Designing a minibinder against a Terrabacter O-methyltransferase domain

The target, from an O-methyltransferase domain-containing protein of Terrabacter sp. Soil811: MAALTSRVATAVASSYDFTGLTSVVDVGGGLGALLEAVLAGHEHLDGTVFDLPQALPAGPPSTASESVASRWSVAAGSFFDAVPPADAYLLKKVLHDWSDTKCVEILRTCRRSLAPGGVVLVVELVLDRPGHELESALSDLNMLVLPGGRERTAAEFDALFVAAGFEPARLVETDADVVILEARTDR

The starting design, an 86-residue minibinder: SGYPLRKFNQLKERIREFIKVLPQHKSKFEQLLKGIQIADRLYKENGEDISAEEFLSLVEKEMKKEGLPEDVIAQVMFNVSAIMNQ

Here is the predicted structure of the unmutated complex.
């Protein structure tokens, strides 16, 4: 479990080019494993883990370097209300918990606070990703019988982005089971 | 209660959708569908008269008797176990 979580976080941090971004908010980031990997790999970034108060860590992981710890923040709130302003939002396995309507609400909340030229990075399984279709479909069946949710195709994600006022995403491959869907707005 | 039967129906409908949208994996999804159909039938036949543990054993035994591949059996058993242990 911990090794799989580290692999996804490492894969995201190494697969995306954060050049030109200064601030990142890990929306629904829980204990902050993704943000830690991103800050460790990109020393120019400042980052915030944003989640409900009860989900947030007291501070950066005890294993974080001084460099990562000095660039780490937490912020409490609901991504249905407001998110802190940032150049980039990370949404790792957040959207797959929510209906289309709720996903659009989350994305619109991000859009309202996103800096000009900023980006939303959705990190998810994609049902029709070539070579990963069966694996992703089995995950979707598991979600149906556990707390709920669903996996989505690339076209389904693009419909959510467009409904929320973003352009269709650019897919960035990773060497893990997830991809990064990079969504931008013209504003 | 009706919860297991509702979940079996939801799984069957979703698998049928995957057969349509992922036709290159149709054979695998047909095998998964057959496994869920076995669980659905056995639940209707035994209801609340046997324990979850005994039900799961019966489902697994029947899938093996039907010759379903081991990976299909493992996936179905994971889903059925999650439903029975809600």
């Amino acid at each position: 479990m911990a090794a799989l979580t580290s692999r996804v976080a490492t894969a995201v941090a190494s697969s995306y080019d954060f050049t030109g971004l200064t601030s990142v908010v890990d929306v629904g980031g829980g204990l902050g494993a993704l943000l830690e990997a991103v800050l460790a790999g990109h020393e120019h970034l400042d980052g915030t883990v944003f989640d409900l108060p009860q989900a947030l860590p007291a501070g950066p992981p005890s294993t974080a370097s001084e460099s990562v710890a000095s660039r780490w923040s937490v912020a409490a709130g609901s991504f249905f209300d407001a998110v802190p302003p940032a150049d980039a939002y990370l949404l790792k396995k957040v959207l797959h918990d929510w209906s289309d309507t709720k996903c659009v609400e989350i994305l619109r909340t991000c859009r309202r606070s996103l800096a000009p030229g900023g980006v939303v990075l959705v990190v998810e399984l994609v049902l029709d990703r070539p070579g990963h279709e069966l694996e992703s479909a089995l995950s979707d069946l598991n979600m149906l019988v556990l707390p709920g949710g669903r996996e989505r195709t690339a076209a389904e994600f693009d419909a959510l982005f467009v409904a929320a006022g973003f352009e269709p995403a650019r897919l960035v491959e990773t060497d893990a089971d997830v991809v990064i869907l990079e969504a931008r707005t013209d504003r | 209660s009706g919860y297991p039967l509702r979940k079996f129906n939801q799984l069957k409908e979703r698998i049928r959708e995957f057969i349509k949208v992922l036709p290159q994996h149709k054979s695998k999804f047909e095998q998964l569908l057959k496994g869920i159909q076995i669980a659905d039938r056995l639940y209707k036949e035994n209801g609340e008269d046997i324990s979850a543990e005994e039900f799961l054993s019966l489902v697994e035994k029947e899938m093996k008797k039907e010759g379903l591949p081991e990976d299909v059996i493992a996936q179905v058993m994971f889903n059925v176990s999650a439903i029975m242990n809600q």

The site is a largely helical stretch of the target. It offers hydrophobic Leu134, Ala137, Leu138, Leu141, Leu144 and Val145 among polar Glu133, Asp140 and Asn142, with loop residues such as Leu127, Asp128 and Leu146 alongside. The binder meets it with helices 1, 2 and 4 and a loop. Residues numbered above 86 belong to the target, and all substitutions are in the binder. Every structure and binding outcome here comes from computation, not measurement.

Variant 1. What does p.Val21Ala + p.Asn79Gln do to the starting design? Prediction: affinity is higher, and this becomes the current lead. Position 21 in helix 1 has no steady target contact in either form. In helix 4, the longer Gln79 keeps the amide's hydrogen bond to target Asn142 and its contact with Val145, while binder Gln10 leaves Leu144. These contacts do not explain the gain, and neither substitution can be credited alone.

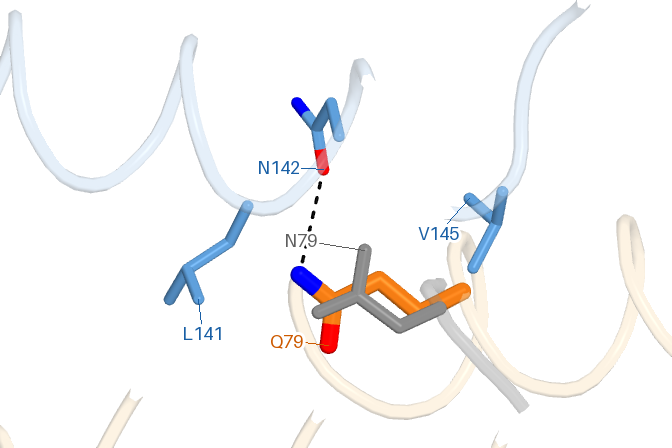
Close-up of p.Asn79Gln, with the old side chain gray, the new one orange and target Leu141, Asn142 and Val145 blue. In every panel, a dashed line is a polar contact in that particular model; the description keeps to bonds found in a majority of the models.

Variant 2. How does p.Arg14Val + p.Phe18Met + p.Ala82Pro compare with the current lead? Prediction: binding is far weaker, and the binder cannot be placed reliably. In the lead's helix 1, Arg14 forms a salt bridge with target Asp140, and Phe18 rests against Leu127, Ala137, Asp140 and Leu141. Removing the charge or the ring could hurt, as could a helix-breaking proline in helix 4, where Ala82 meets Val145.

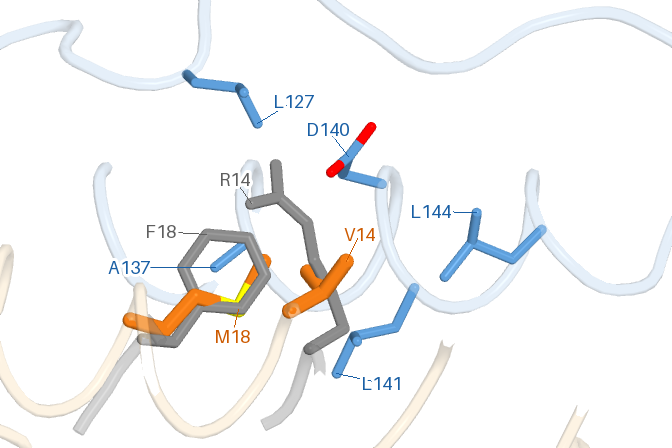
Close-up of p.Arg14Val + p.Phe18Met with target Leu127, Ala137, Asp140, Leu141 and Leu144.

Variant 3. What follows from p.Phe78Tyr + p.Gln79Leu in helix 4? Prediction: affinity is about the same, so the lead stays. Tyr78 remains beside target Asn142 but loses Leu146. Leu79 cannot hydrogen-bond to Asn142, yet lies against it, Val145 and now Leu141. Added hydrophobic contact may offset what is lost.

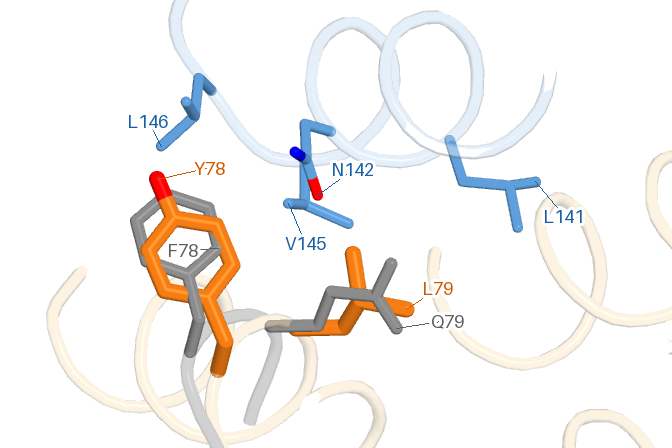
Close-up of p.Phe78Tyr + p.Gln79Leu with target Leu141, Asn142, Val145 and Leu146.

Variant 4. Where does p.Arg14Met + p.Phe78Leu land? Prediction: it comes out behind the lead. Met14 still reaches target Asp140, Leu141 and Leu144, but has no charge for a salt bridge. Leu78 keeps Leu146 and loses Asn142, and binder Phe18 slips off Leu127. The missing charge pair is a plausible cause, though not isolated here.

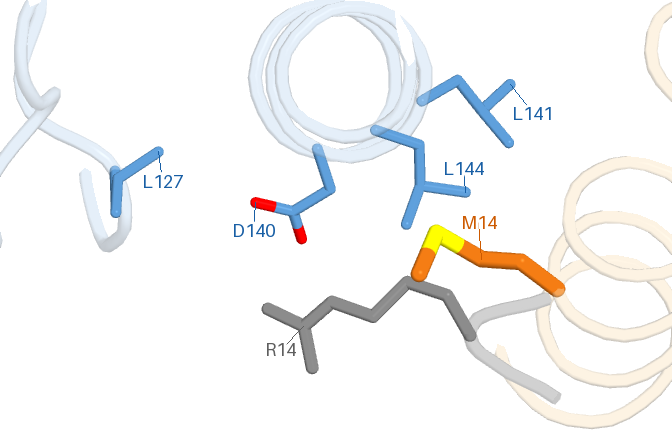
Close-up of p.Arg14Met with target Leu127, Asp140, Leu141 and Leu144.

Variant 5. What comes of adding a hydroxyl with p.Phe18Tyr? Prediction: affinity falls. Tyr18 keeps target Ala137 and Leu141 and gains a hydrogen bond to Asp140, but no longer touches Leu127. The new bond apparently fails to repay the lost hydrophobic contact or the cost of stripping water from a hydroxyl.

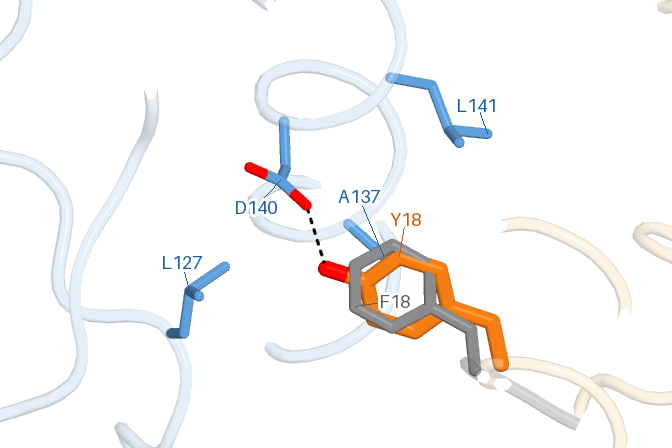
Close-up of p.Phe18Tyr with target Leu127, Ala137, Asp140 and Leu141.

Variant 6. What about p.Leu22Phe, in the loop after helix 1? Prediction: this is expected to be a stronger binder, and it becomes the current lead. Both side chains lie against target Glu133, so no new partner explains the gain. The broader ring may cover this edge of the site more fully.

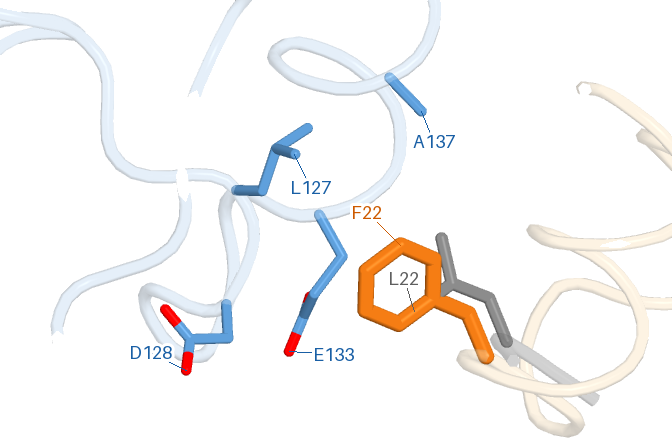
Close-up of p.Leu22Phe with target Leu127, Asp128, Glu133 and Ala137.

Variant 7. How does p.Arg14Leu + p.Phe22Leu + p.Ile83Val fare? Prediction: binding is much weaker. Leu14 touches target Asp140, Leu141 and Leu144 without the salt bridge, although it also removes a positive charge near target Arg150. Leu22 still meets Glu133, and Val83 in helix 4 still meets Val145. Losing the charge pair and undoing the previous gain probably both contribute.

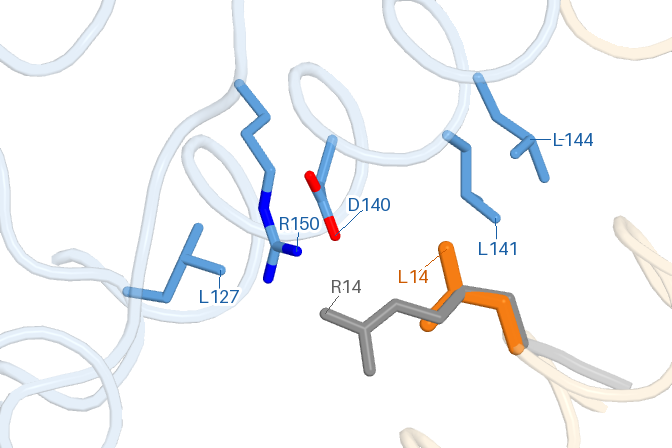
Close-up of p.Arg14Leu with target Leu127, Asp140, Leu141, Leu144 and Arg150.

Variant 8. What happens with p.Phe18Ile + p.Phe29Tyr + p.Leu32Asn? Prediction: it comes out far behind, with no dependable bound arrangement. In the lead's helix 2, Phe29 covers target Leu134 and Ala137, and Leu32 grazes Leu138. Making both more polar while removing the Phe18 ring may spoil a hydrophobic face, but their shares of the loss are unknown.

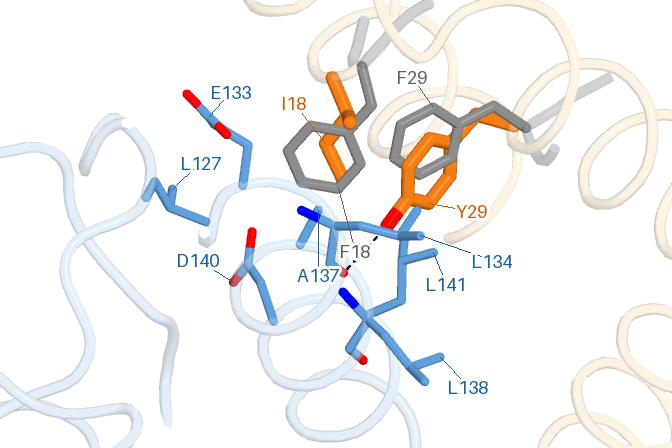
Close-up of p.Phe18Ile + p.Phe29Tyr with target Leu127, Glu133, Leu134, Ala137, Leu138, Asp140 and Leu141.

Variant 9. Does p.Ser81Tyr in helix 4 make a difference? Prediction: affinity is essentially unchanged, and the lead stays. Neither serine nor tyrosine makes steady contact with the target, so the ring seems to have nothing to engage. Elsewhere, binder Phe22 picks up target Asp128 without evident benefit.

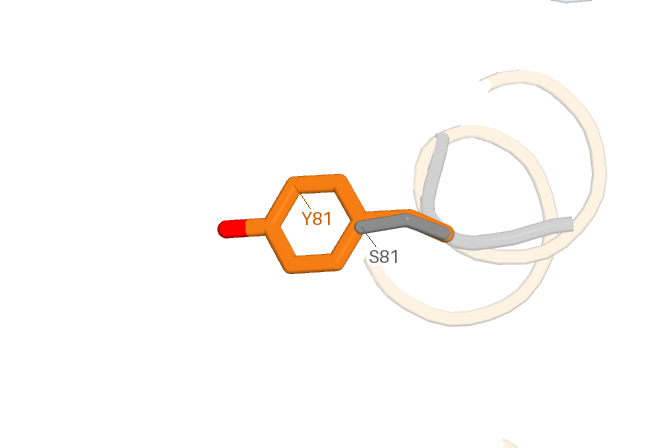
Close-up of p.Ser81Tyr, with no target residue near enough to be drawn.

Variant 10. What is the effect of p.Gln75Thr, also in helix 4? Prediction: binding holds level, and the substitution is not kept. Gln75 lies against target Leu138 and hydrogen-bonds to Asn142, whereas the shorter Thr75 only brushes Leu138. Binder Phe22 again gains Asp128. The hydrogen bond seems dispensable, perhaps because binder Gln79 also serves Asn142.

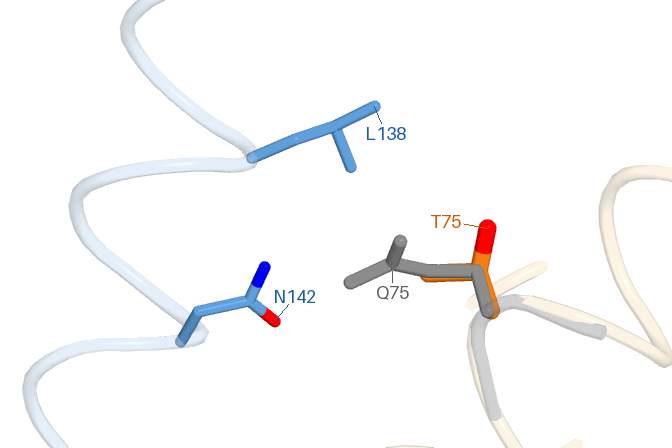
Close-up of p.Gln75Thr with target Leu138 and Asn142.

Variant 11. How does p.Gly2Ser + p.Phe78His + p.Ile83Met compare? Prediction: affinity rises, and all three enter the current lead. Ser2 in helix 1 has no steady target contact, His78 loses target Leu146 and only skims Asn142, and Met83 keeps Val145. Elsewhere in the binder, Tyr3 gains a hydrogen bond to the Val145 backbone, Gln10 regains Leu144 and Phe22 reaches Leu127, while Ala82 leaves Val145. The binder may be settling differently, but no single substitution can claim the gain.

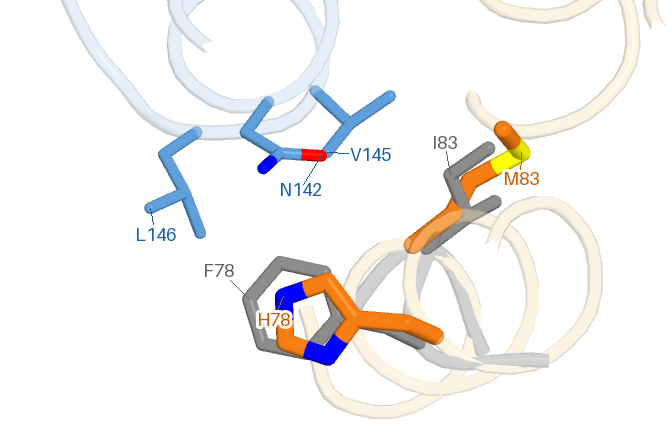
Close-up of p.Phe78His + p.Ile83Met with target Asn142, Val145 and Leu146.

Variant 12. What results from p.Gln10Ser + p.Gln24Asn? Prediction: affinity stays about level, so neither is carried forward. Ser10 in helix 1 still touches target Leu144. In the loop, the shorter Asn24 loses the hydrogen bond that Gln24 makes to Glu133. That bond may be worth little because water competes for it.

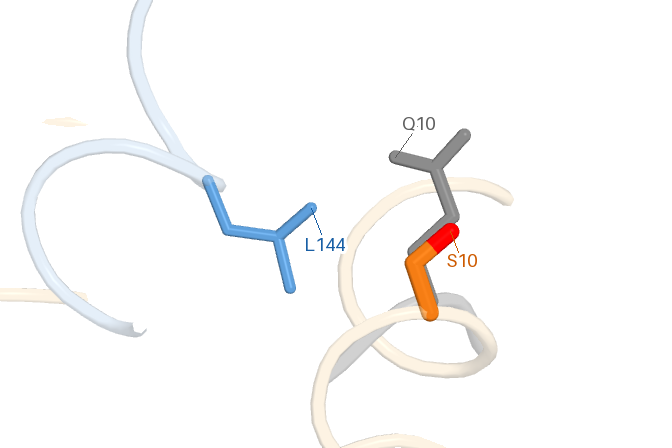
Close-up of p.Gln10Ser with target Leu144.

Variant 13. Where does p.Phe18Met + p.His25Tyr + p.Gln86Phe stand? Prediction: it is expected to be a far weaker binder. Met18 keeps target Ala137 and Asp140 but loses Leu127 and Leu141. In the loop, Tyr25 adds Glu133 to its Leu134 contact, and terminal Phe86 settles against Pro147, which Gln86 only grazes. New rings at the edges apparently cannot replace the one at position 18, though they might also do harm themselves.

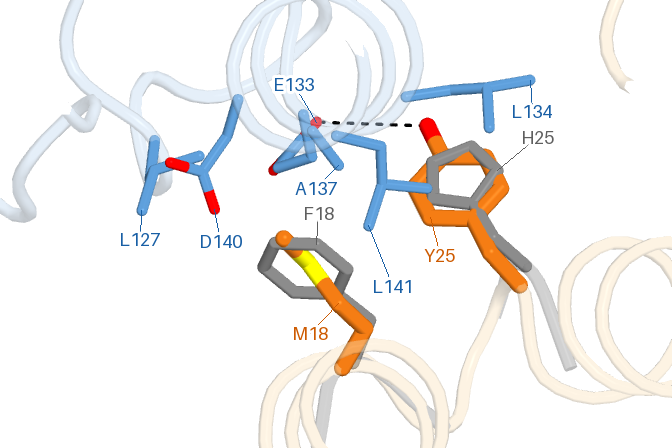
Close-up of p.Phe18Met + p.His25Tyr with target Leu127, Glu133, Leu134, Ala137, Asp140 and Leu141.

Variant 14. What does p.Arg14Ile do on its own? Prediction: affinity falls steeply, and the binder's placement becomes uncertain. Arginine lays its hydrocarbon stem along target Leu141 and Leu144 while its charged tip pairs with Asp140. Short, branched isoleucine cannot do both. This isolates position 14, and together with the valine, methionine and leucine variants suggests that hydrophobic bulk alone is insufficient.

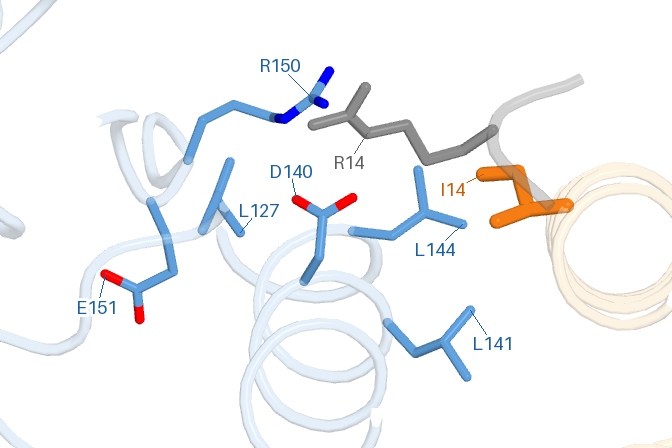
Close-up of p.Arg14Ile with target Leu127, Asp140, Leu141, Leu144, Arg150 and Glu151.

Variant 15. What is the outcome of p.Phe18Thr + p.Phe22Leu + p.Gln79Ala? Prediction: binding is far weaker. Thr18 only brushes target Ala137 and Asp140, giving up Leu127 and Leu141, and Leu22 also loses Leu127. Ala79 cannot hydrogen-bond to Asn142. Binder Gln75 loses its bond to Asn142 too, and His25 leaves Leu134. Shrinking three side chains probably leaves the surfaces poorly matched.

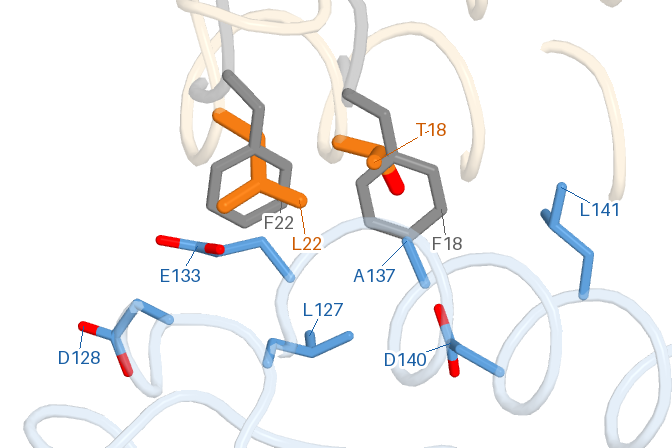
Close-up of p.Phe18Thr + p.Phe22Leu with target Leu127, Asp128, Glu133, Ala137, Asp140 and Leu141.

Variant 16. How does p.Lys28Arg in helix 2 fare? Prediction: affinity hardly moves, and the lead stays. Both long, positive side chains rest against target Leu134, presumably through their hydrocarbon stems. Binder Leu32 gains contact with Leu138 while Gln75 loses its hydrogen bond to Asn142, with no clear net effect.

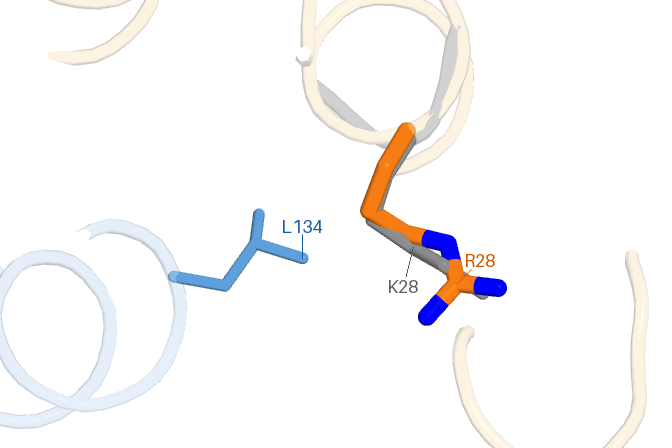
Close-up of p.Lys28Arg with target Leu134.

Variant 17. What follows from p.Leu11Met + p.His25Gln? Prediction: affinity is lower, and the variant is set aside. Met11 in helix 1 keeps target Leu144 and Val145 but loses Leu141, while Gln25 retains Leu134. Branched leucine may fill this hydrophobic patch better, although a cost from Gln25 cannot be excluded.

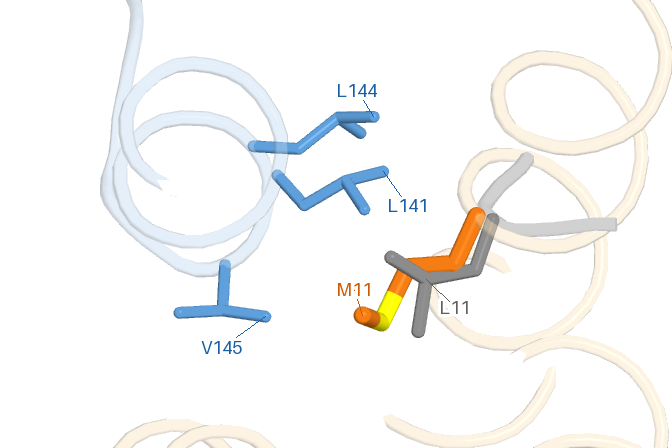
Close-up of p.Leu11Met with target Leu141, Leu144 and Val145.

The best design overall is variant 11, which carries p.Gly2Ser + p.Val21Ala + p.Leu22Phe + p.Phe78His + p.Asn79Gln + p.Ile83Met. Its predicted binding is far stronger than that of the starting design, and its interface is modelled with confidence.

Its sequence: SSYPLRKFNQLKERIREFIKAFPQHKSKFEQLLKGIQIADRLYKENGEDISAEEFLSLVEKEMKKEGLPEDVIAQVMHQVSAMMNQ

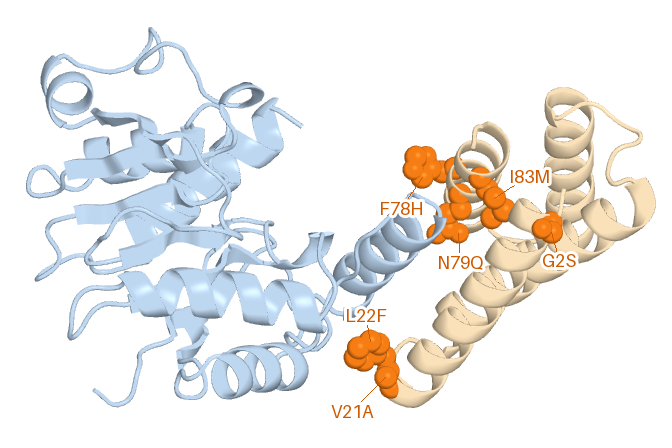
The whole final complex, with the target pale blue, the binder pale orange and side chains that differ from the start as orange spheres.

What does this target want from a binder? The predictions favor a helix 1 built around Arg14 and Phe18. Position 14 appears to need a long, positive side chain that pairs with target Asp140 while covering Leu141 and Leu144. Position 18 suits a nonpolar ring spanning Leu127, Ala137 and Leu141. Phenylalanine is also favored over leucine at loop position 22, beside Glu133, and leucine is the better-supported choice at 11.

Around this core, binder Ile15, Phe29 and Met83 supply hydrophobic contact, and Tyr3 and Lys7 hydrogen-bond to the target backbone, though none is tested alone. Gln75 and Gln79 offer amides to target Asn142, but either bond can be lost in a variant with little predicted change. Positions 10, 24, 28 and 81 tolerate the substitutions tried.

Above all, the predictions favor avoiding uncharged hydrophobic residues at 14, and smaller or more polar replacements for Phe18. They also caution, on less direct evidence, against proline in helix 4 and added polarity on the hydrophobic face of helix 2.